# Swapping side chains on a nanobody against MsrB

The surface this nanobody covers combines hydrophobic strands, neighboring loops and a helix end bearing lysines. It belongs to the MsrB domain of *Helicobacter pylori* peptide methionine sulfoxide reductase MsrA/MsrB. All structures and outcomes here are computed rather than measured.

Target: DEVLKKKLTKLQYEVTQNKHTEKPFENEYYNKEEEGIYVDITTGEPLFSSADKYDSGCGWPSFSKPINKDVVKYEDDESLNRKRIEVLSRIGKAHLGHVFNDGPKELGGLRYCINSAALRFIPL

Starting nanobody: EVQLLESGGGLVQPGGSLRLSCAASGFTYGPYFMSWVRQAPGKGPEWVSGIFDPTGYTYYARSVEGRFTISRDNSKNTLYLQMNSLRAEDTAVYYCAKLEADLSGSPIRFSVHRGQGTLVTVSS

Predicted starting complex, target first:
């Protein structure tokens, strides 16, 4: 909506509101290693912890799980002629990215592949 | 201005318990996330636990889940961390941190405030 367009950059708005996907390896957090938390850029709700971040090689920040299971919700996504599971923030309803079942088995087998523009990193 | 004052640190034996307090004062502009962050000697900060204001949901790092409990008393504007089954690796300075989201701004702004810390030493 018009209020969010003023509060967010164009990239942040297009990712969170219009499901745009950032370029791989050309986004703010794909290789970030600093300890802290990642919050929903639209609401400040905590979504992911650096402790759950790992290098998947996919070109976007990857997490093994959200900071709490209830901060995200899921929807089927059949765009691009593929079935994927979209991940959205619960409170902000922002598009975050997708979750896949090809993550490290020792961490639960899931890979949350998340757009950096949907997040703000907070060093704590 | 936000002010945070931690207390309750001290020396405790492994397996023991300790309760930390954080007295908070100052203005709140919107949703906020209250956290405990710890820093062991020679290491970077590690997020431990948090509570998100709009929902009251609590969040824990995997390393402390089941042993630590975060809570707050809104009438005293005080955040608590009950630490049980303490281990030597829990030795650290524990900081109270407050993340505020100013959702009224254009653009959305985030600010972080951190107290002076309180030392917890777990040693026999």
């Amino acid at each position: 909506d018009e209020v969010l367009k003023k509060k967010l950059t164009k990239l942040q708005y297009e990712v969170t509101q219009n499901k745009h996907t950032e370029k791989p390896f050309e986004n703010e957090y794909y290789n970030k290693e600093e300890e802290g938390i990642y919050v929903d850029i639209t609401t400040g709700e905590p979504l992911f912890s650096s402790a759950d971040k790992y290098d998947s090689g996919c070109g976007w920040p990857s997490f093994s799980k959200p900071i709490n299971k209830d901060v995200v919700k899921y929807e089927d996504d059949e765009s691009l002629n593929r079935k994927r599971i979209e991940v959205l923030s619960r409170i902000g309803k922002a598009h975050l990215g997708h979750v896949f079942n090809d993550g490290p088995k020792e961490l639960g087998g899931l890979r949350y592949c998340i757009n950096s523009a949907a997040l703000r990193f907070i060093p704590l | 201005e936000v002010q945070l004052l931690e207390s309750g640190g001290g020396l405790v034996q492994p397996g023991g318990s300790l309760r930390l307090s954080c007295a908070a004062s100052g203005f709140t502009y919107g949703p906020y996330f209250m956290s405990w962050v710890r820093q062991a000697p020679g290491k970077g900060p590690e997020w431990v636990s948090g509570i998100f204001d709009p929902t009251g949901y609590t969040y824990y790092a995997r390393s402390v889940e089941g042993r630590f409990t975060i809570s707050r008393d809104n009438s005293k504007n005080t955040l608590y961390l009950q630490m049980n089954s303490l281990r030597a690796e829990d030795t650290a300075v524990y900081y109270c941190a407050k993340l505020e989201a100013d959702l009224s701004g254009s653009p959305i702004r985030f600010s972080v405030h951190r107290g002076q810390g309180t030392l917890v030493t777990v040693s026999s």

Numbering runs sequentially along each chain, with no antibody scheme. The starting design, our first lead, touches the target through its framework and all three binding loops, CDR1 to CDR3.

## L99M

What does a more flexible side chain do in CDR3?

Prediction: L99M leaves modelled binding about the same. Methionine keeps leucine's contact with target Ile122 and also reaches Ile37, suggesting that either hydrophobic residue serves. Leucine stays.

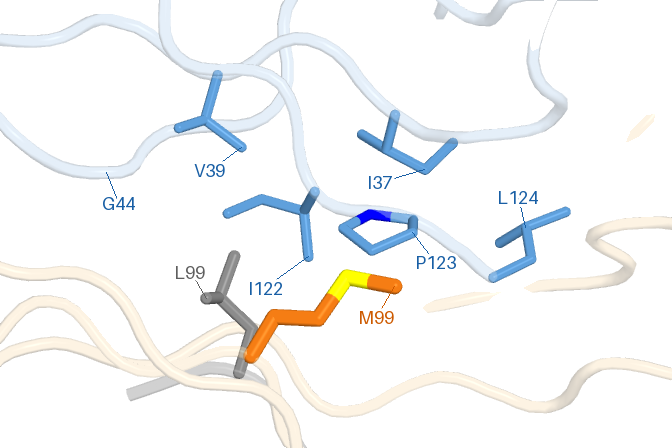
L99M near target Ile37 and Ile122, with the old side chain gray, the new one orange and target residues blue. Here and below, any dashes link polar atoms that lie close in one sampled model; some don't hold up in repeat predictions, and the text doesn't count them.

## L103Q and S106D

How does a more polar CDR3 fare?

Prediction: L103Q with S106D is predicted to weaken binding. Aspartate trades serine's hydrogen bond to the target's Lys6 backbone for a salt bridge with Lys7, while glutamine loses leucine's contact with target Thr43. The new charge pair may not repay those losses.

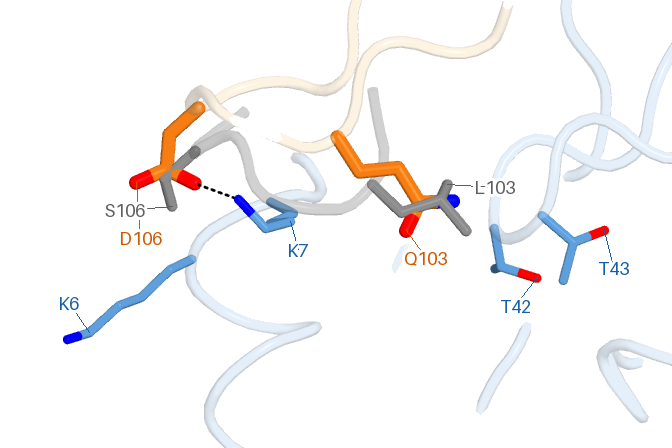
L103Q and S106D beside target Lys6, Lys7 and Thr43.

## L103F and P107R

What about an aromatic ring and a positive charge?

Prediction: L103F with P107R is predicted to improve binding slightly, and becomes the current lead. Phenylalanine extends leucine's coverage of target Thr43 to Thr42, plausibly because threonine methyl groups suit a nonpolar ring. Where proline only grazed target Lys7, arginine hydrogen-bonds to the Lys6 backbone.

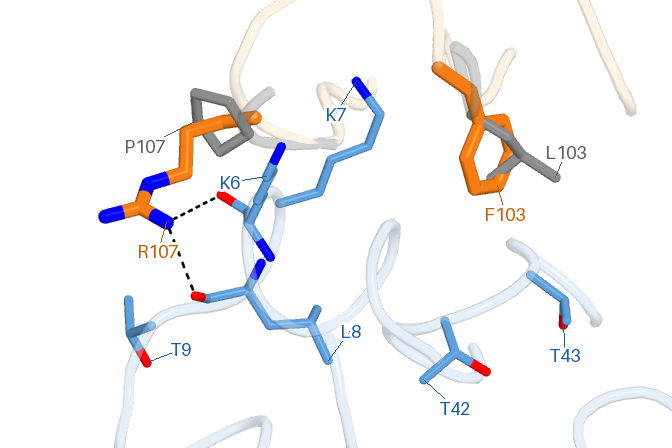
L103F and P107R near target Lys6, Lys7, Thr42 and Thr43.

## R107P

What happens if proline returns?

Prediction: R107P is about level by the score, despite losing the hydrogen bond to target Lys6. That points to the binder's Phe103 as the likelier source of the previous gain. The current lead keeps arginine.

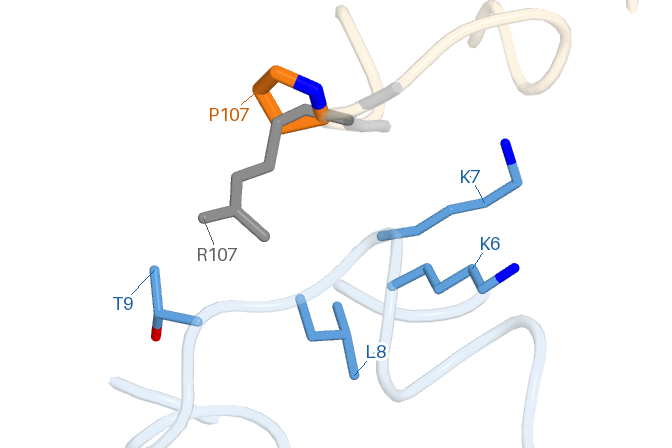
R107P beside target Lys6 through Thr9.

## R107Y

How does tyrosine compare at the same position?

Prediction: R107Y has a neutral predicted effect and is set aside. The bond to target Lys6 disappears and tyrosine finds no lasting partner, so this lead seems to depend little on its arginine.

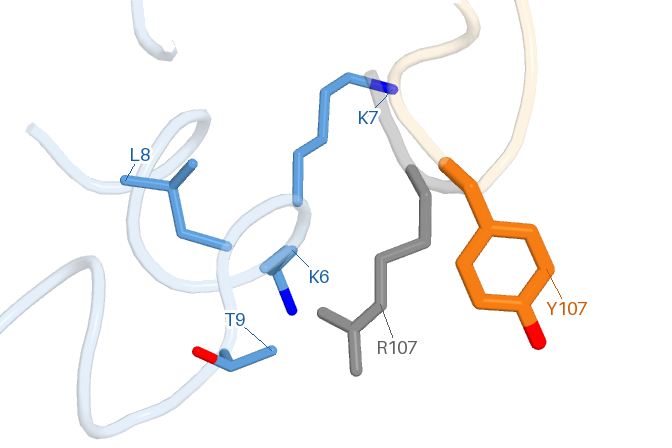
R107Y beside target Lys6 through Thr9.

## Y57T

What does a smaller side chain do in CDR2?

Prediction: Y57T is predicted to strengthen binding and joins the current lead. Tyrosine lay against target Asp70 and Arg90; threonine keeps only the hydrogen bond to Arg90. The contacts alone don't explain the gain, though a compact residue may fit this polar edge more easily.

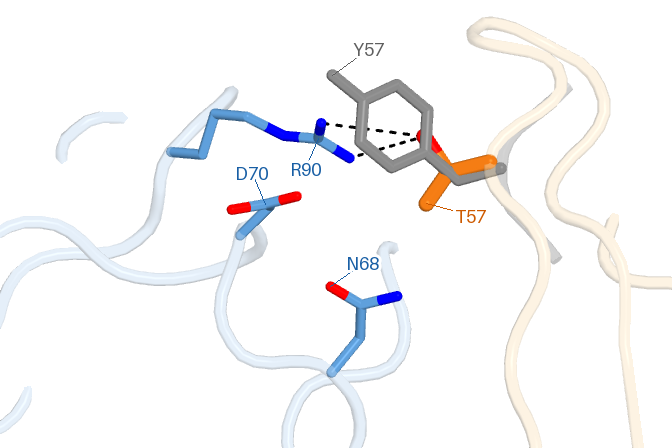
Y57T near target Asn68, Asp70 and Arg90.

## P31T and I108V

What comes of changing CDR1 while trimming CDR3?

Prediction: P31T with I108V roughly ties the current lead, and neither is kept. Binder position 31 remains at the fringe of target Thr43. Valine gives up isoleucine's packing against target Lys7 and Thr42 but gains a backbone hydrogen bond with Lys7, perhaps an even trade.

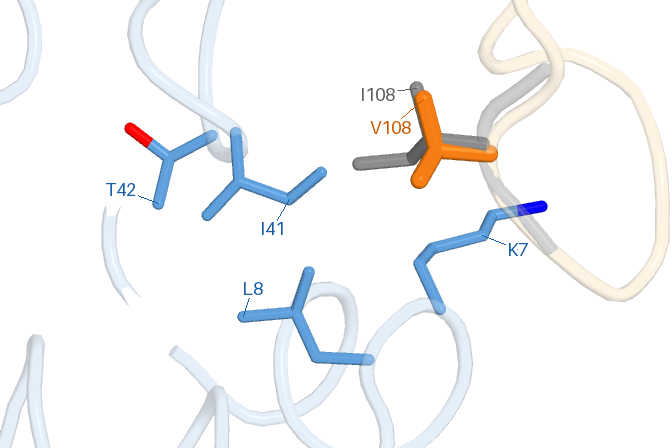
I108V beside target Lys7 and Thr42.

## A97L

How does extra bulk at the base of CDR3 play out?

Prediction: A97L is predicted to impair binding. Alanine had no stable target contact, and leucine only brushes target Leu124. Meanwhile the binder's Phe52 loses its hold on target Gly44, Glu45 and Pro46, suggesting that the bulk shifts how the nanobody sits.

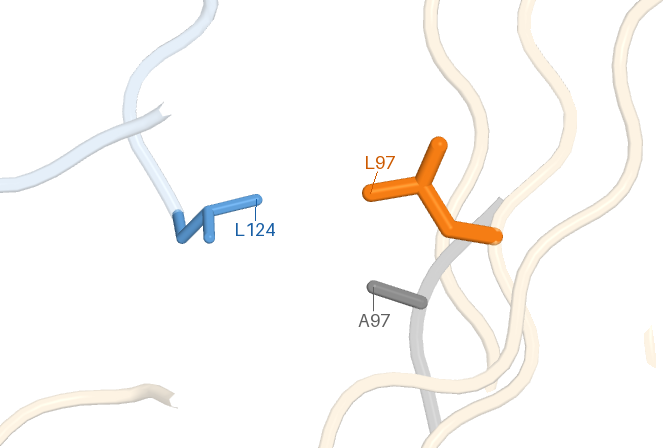
A97L near target Leu124.

## F103H and F110E

What if both CDR3 phenylalanines turn polar?

Prediction: F103H with F110E is far inferior by the score. Histidine loses the packing against target Thr42 and Thr43. Glutamate forms a salt bridge with target Arg120 but abandons Val39, Ile41 and Gly44. A charge pair probably cannot replace so much nonpolar contact, though the damage can't be assigned to either swap alone.

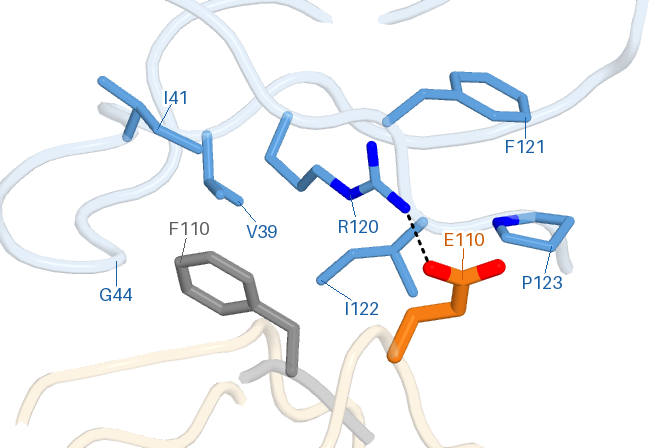
F110E among target Val39, Ile41, Arg120 and Ile122.

## I108P and V112L

How does CDR3 respond to a proline and a longer hydrophobic side chain?

Prediction: I108P with V112L is predicted to improve binding, and both enter the current lead. Proline stays against target Lys7 but leaves Thr42, while leucine rests on target Leu124 where valine met Ile122. The binder's Arg107 also trades a hydrogen bond to the target's Leu8 backbone for one to Lys7. Proline may steady the loop, leucine may fit better, or both.

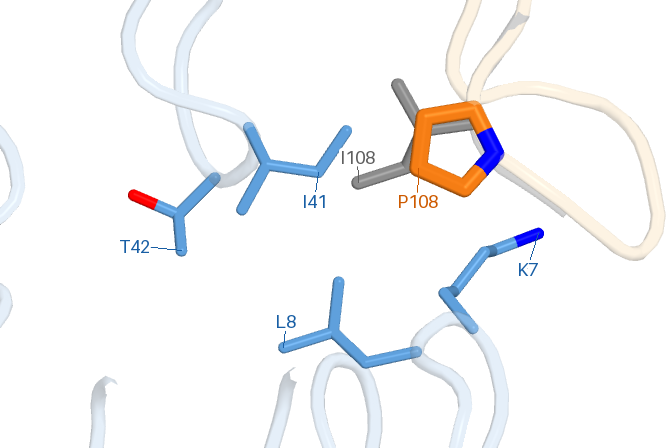
I108P beside target Lys7, Leu8 and Thr42.

## F103Y and F110Y

What does a hydroxyl on each ring do?

Prediction: F103Y with F110Y is predicted to weaken binding greatly. Most ring contacts survive, and the tyrosines add hydrogen bonds to the target backbone between Ile41 and Gly44. Elsewhere, the binder's Trp47 loses target Leu124. Stripping water from the hydroxyls and making room for them may cost more than their bonds return.

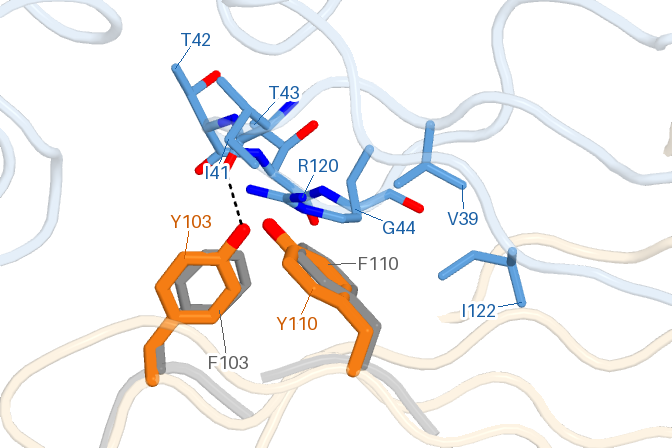
F103Y and F110Y around target Val39, Ile41 through Gly44, and Arg120.

## F103Q and L112F

What if CDR3 drops one ring and gains another?

Prediction: For F103Q with L112F, the predicted effect is strongly negative. Glutamine replaces packing against target Thr42 and Thr43 with a hydrogen bond to the Thr42 backbone. The new phenylalanine touches target Ile122 as well as Leu124, but the binder's Arg107 loses its bonds to target Lys6 and Lys7. Losing the nonpolar ring at 103 is a plausible cause, though it isn't tested alone.

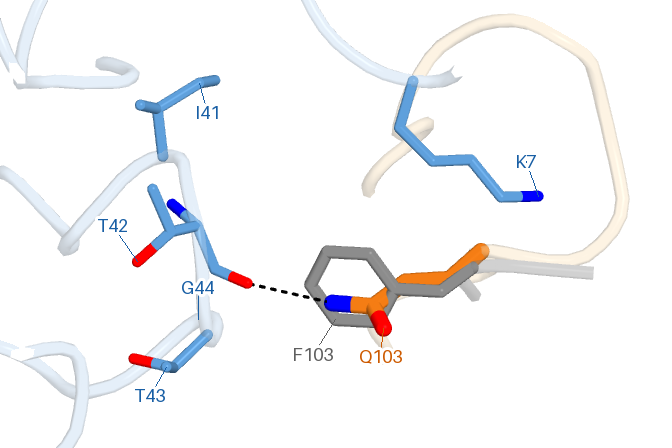
F103Q near target Lys7, Thr42 and Thr43.

## G30S and L112V

How do serine in CDR1 and a return to valine compare?

Prediction: G30S with L112V leaves predicted binding essentially unchanged, so the current lead stands. Neither residue at binder position 30 engages the target, and valine still reaches target Leu124. This hints that the binder's Pro108 mattered more than Leu112 in their joint gain.

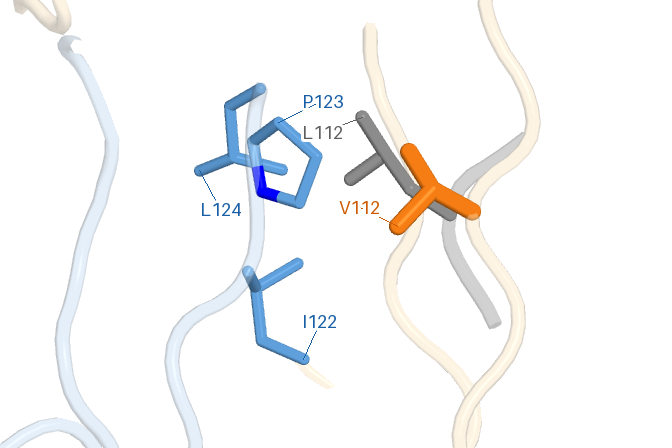
L112V beside target Ile122, Pro123 and Leu124.

## R107P and L112V

What if that valine comes with proline at 107?

Prediction: R107P with L112V is predicted to impair binding. Arginine's bonds to the backbone of target Lys6 and Lys7 vanish, valine slips off target Leu124, and the binder's Pro108 loses its packing. Each swap was tolerated in another setting, so consecutive prolines may be too restrictive.

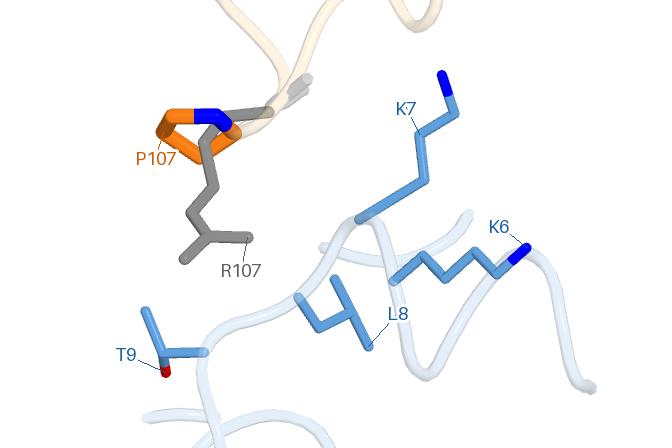
R107P alongside target Lys6, Lys7, Leu8 and Thr9.

## R107Q and P108W

How does this stretch take glutamine and tryptophan?

Prediction: R107Q with P108W is inferior by the score. Tryptophan spreads beyond target Lys7 to Leu4, Leu8 and Thr42, but glutamine loses arginine's hydrogen bonds. The binder's Phe103 also loses its packing against target Thr42, so the large ring may be displacing a useful neighbor.

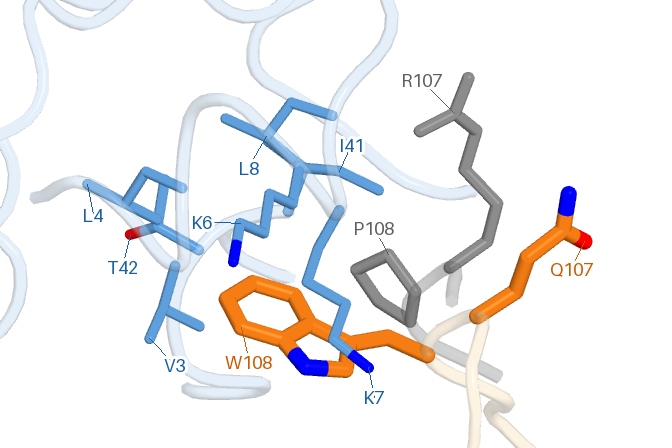
R107Q and P108W near target Leu4, Lys7, Leu8 and Thr42.

## T57Q

What does a longer polar side chain do in CDR2?

Prediction: T57Q is predicted to weaken binding. Glutamine hydrogen-bonds to target Asn68 and Arg90, which threonine only skims in the current lead, but the binder's Phe52 and Thr55 both lose target Ile91. Together with the tyrosine result, this suggests that position 57 suits a short side chain.

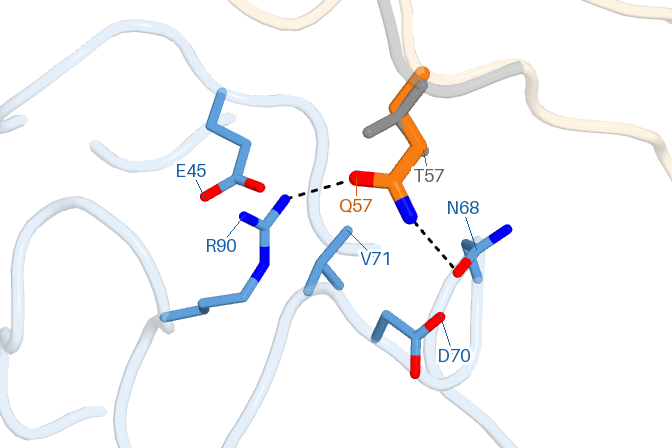
T57Q near target Asn68 and Arg90.

## R107E

What follows from reversing the charge beside the target's lysines?

Prediction: R107E makes little predicted difference, and arginine stays. Glutamate gives up the backbone bonds to target Lys6 and Lys7 and forms no salt bridge. Neither those bonds nor the sign of the charge seems decisive.

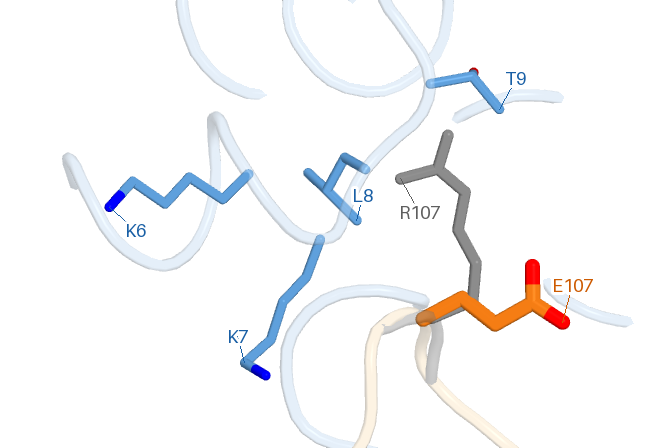
R107E beside target Lys6 through Thr9.

## T58H and Y59V

What if one CDR2 residue grows while its neighbor shrinks?

Prediction: T58H with Y59V is slightly superior by the score and becomes the current lead. Histidine loses threonine's backbone hydrogen bond to target Asn68. Valine keeps tyrosine's contacts with target Ile67 and Asn68 but not Val71. The binder's Thr57 now settles against target Asn68, perhaps reflecting a closer fit.

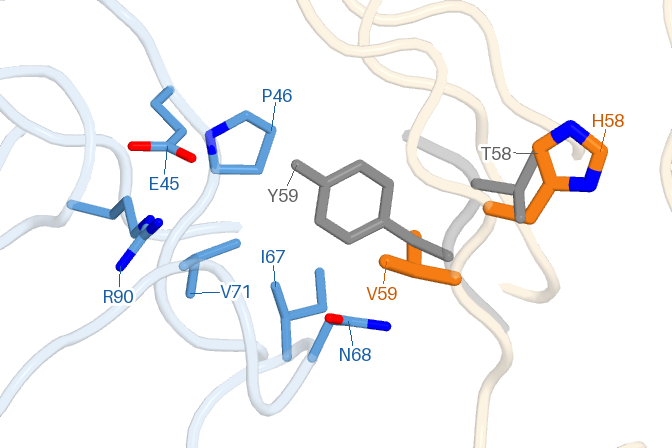
T58H and Y59V near target Ile67, Asn68 and Val71.

## G30S and V59Y

How does restoring tyrosine fare alongside serine in CDR1?

Prediction: G30S with V59Y has a neutral predicted effect and is not kept. Serine, like glycine, has no lasting target contact. Tyrosine regains target Val71 while the binder's Thr57 loses its packing against target Asn68. Valine alone therefore seems unlikely to explain the previous gain.

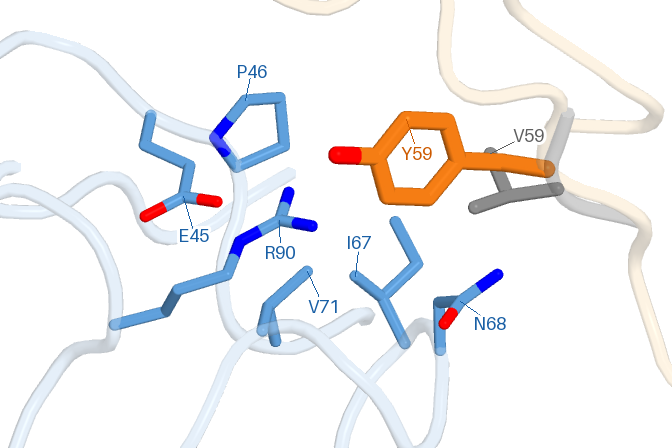
V59Y near target Ile67, Asn68 and Val71.

## The final design

The best design carries Y57T, T58H, Y59V, L103F, P107R, I108P and V112L. It is predicted to bind far better than the start, and its interface is modelled with confidence.

Final sequence: EVQLLESGGGLVQPGGSLRLSCAASGFTYGPYFMSWVRQAPGKGPEWVSGIFDPTGTHVYARSVEGRFTISRDNSKNTLYLQMNSLRAEDTAVYYCAKLEADFSGSRPRFSLHRGQGTLVTVSS

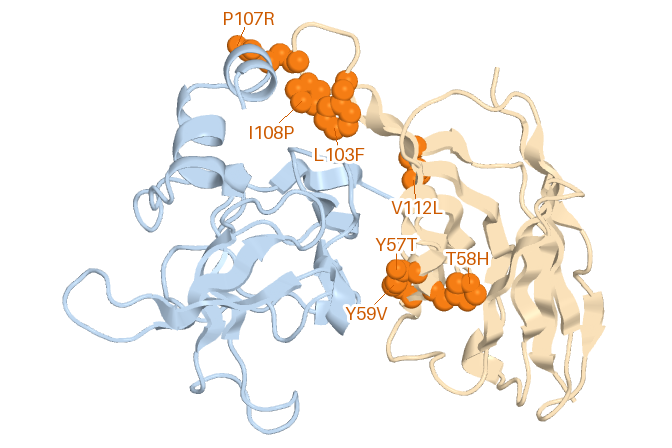
The final complex, with the target pale blue, the binder pale orange and side chains that differ from the start as orange spheres.

## What this target wants

The predictions favor nonpolar rings in CDR3: Phe103 over target Thr42 and Thr43, and Phe110 against target Val39, Ile41, Gly44, Arg120 and Ile122. Binder Pro108 fits beside target Lys7, while medium-sized hydrophobic residues at 99 and 112 cover target Ile122 and Leu124. Binder position 107 accepts varied side chains, although proline next to Pro108 looks risky.

In CDR2, the predictions favor compact threonine at 57 and accept valine or tyrosine at 59. The binder's Phe52 covers target Gly44 through Pro46 and Ile91, and its framework Val37, Pro45 and Trp47 gather around target Leu124. These were never swapped, so their value is inferred from contacts alone.

The models argue against bulk at binder positions 57 and 97, and possibly 108. They also disfavor every mutant with a more polar residue at 103 or 110, even tyrosine, though all of those were paired swaps. On this surface, the predictions favor preserving nonpolar fit over adding hydrogen bonds or salt bridges at its expense.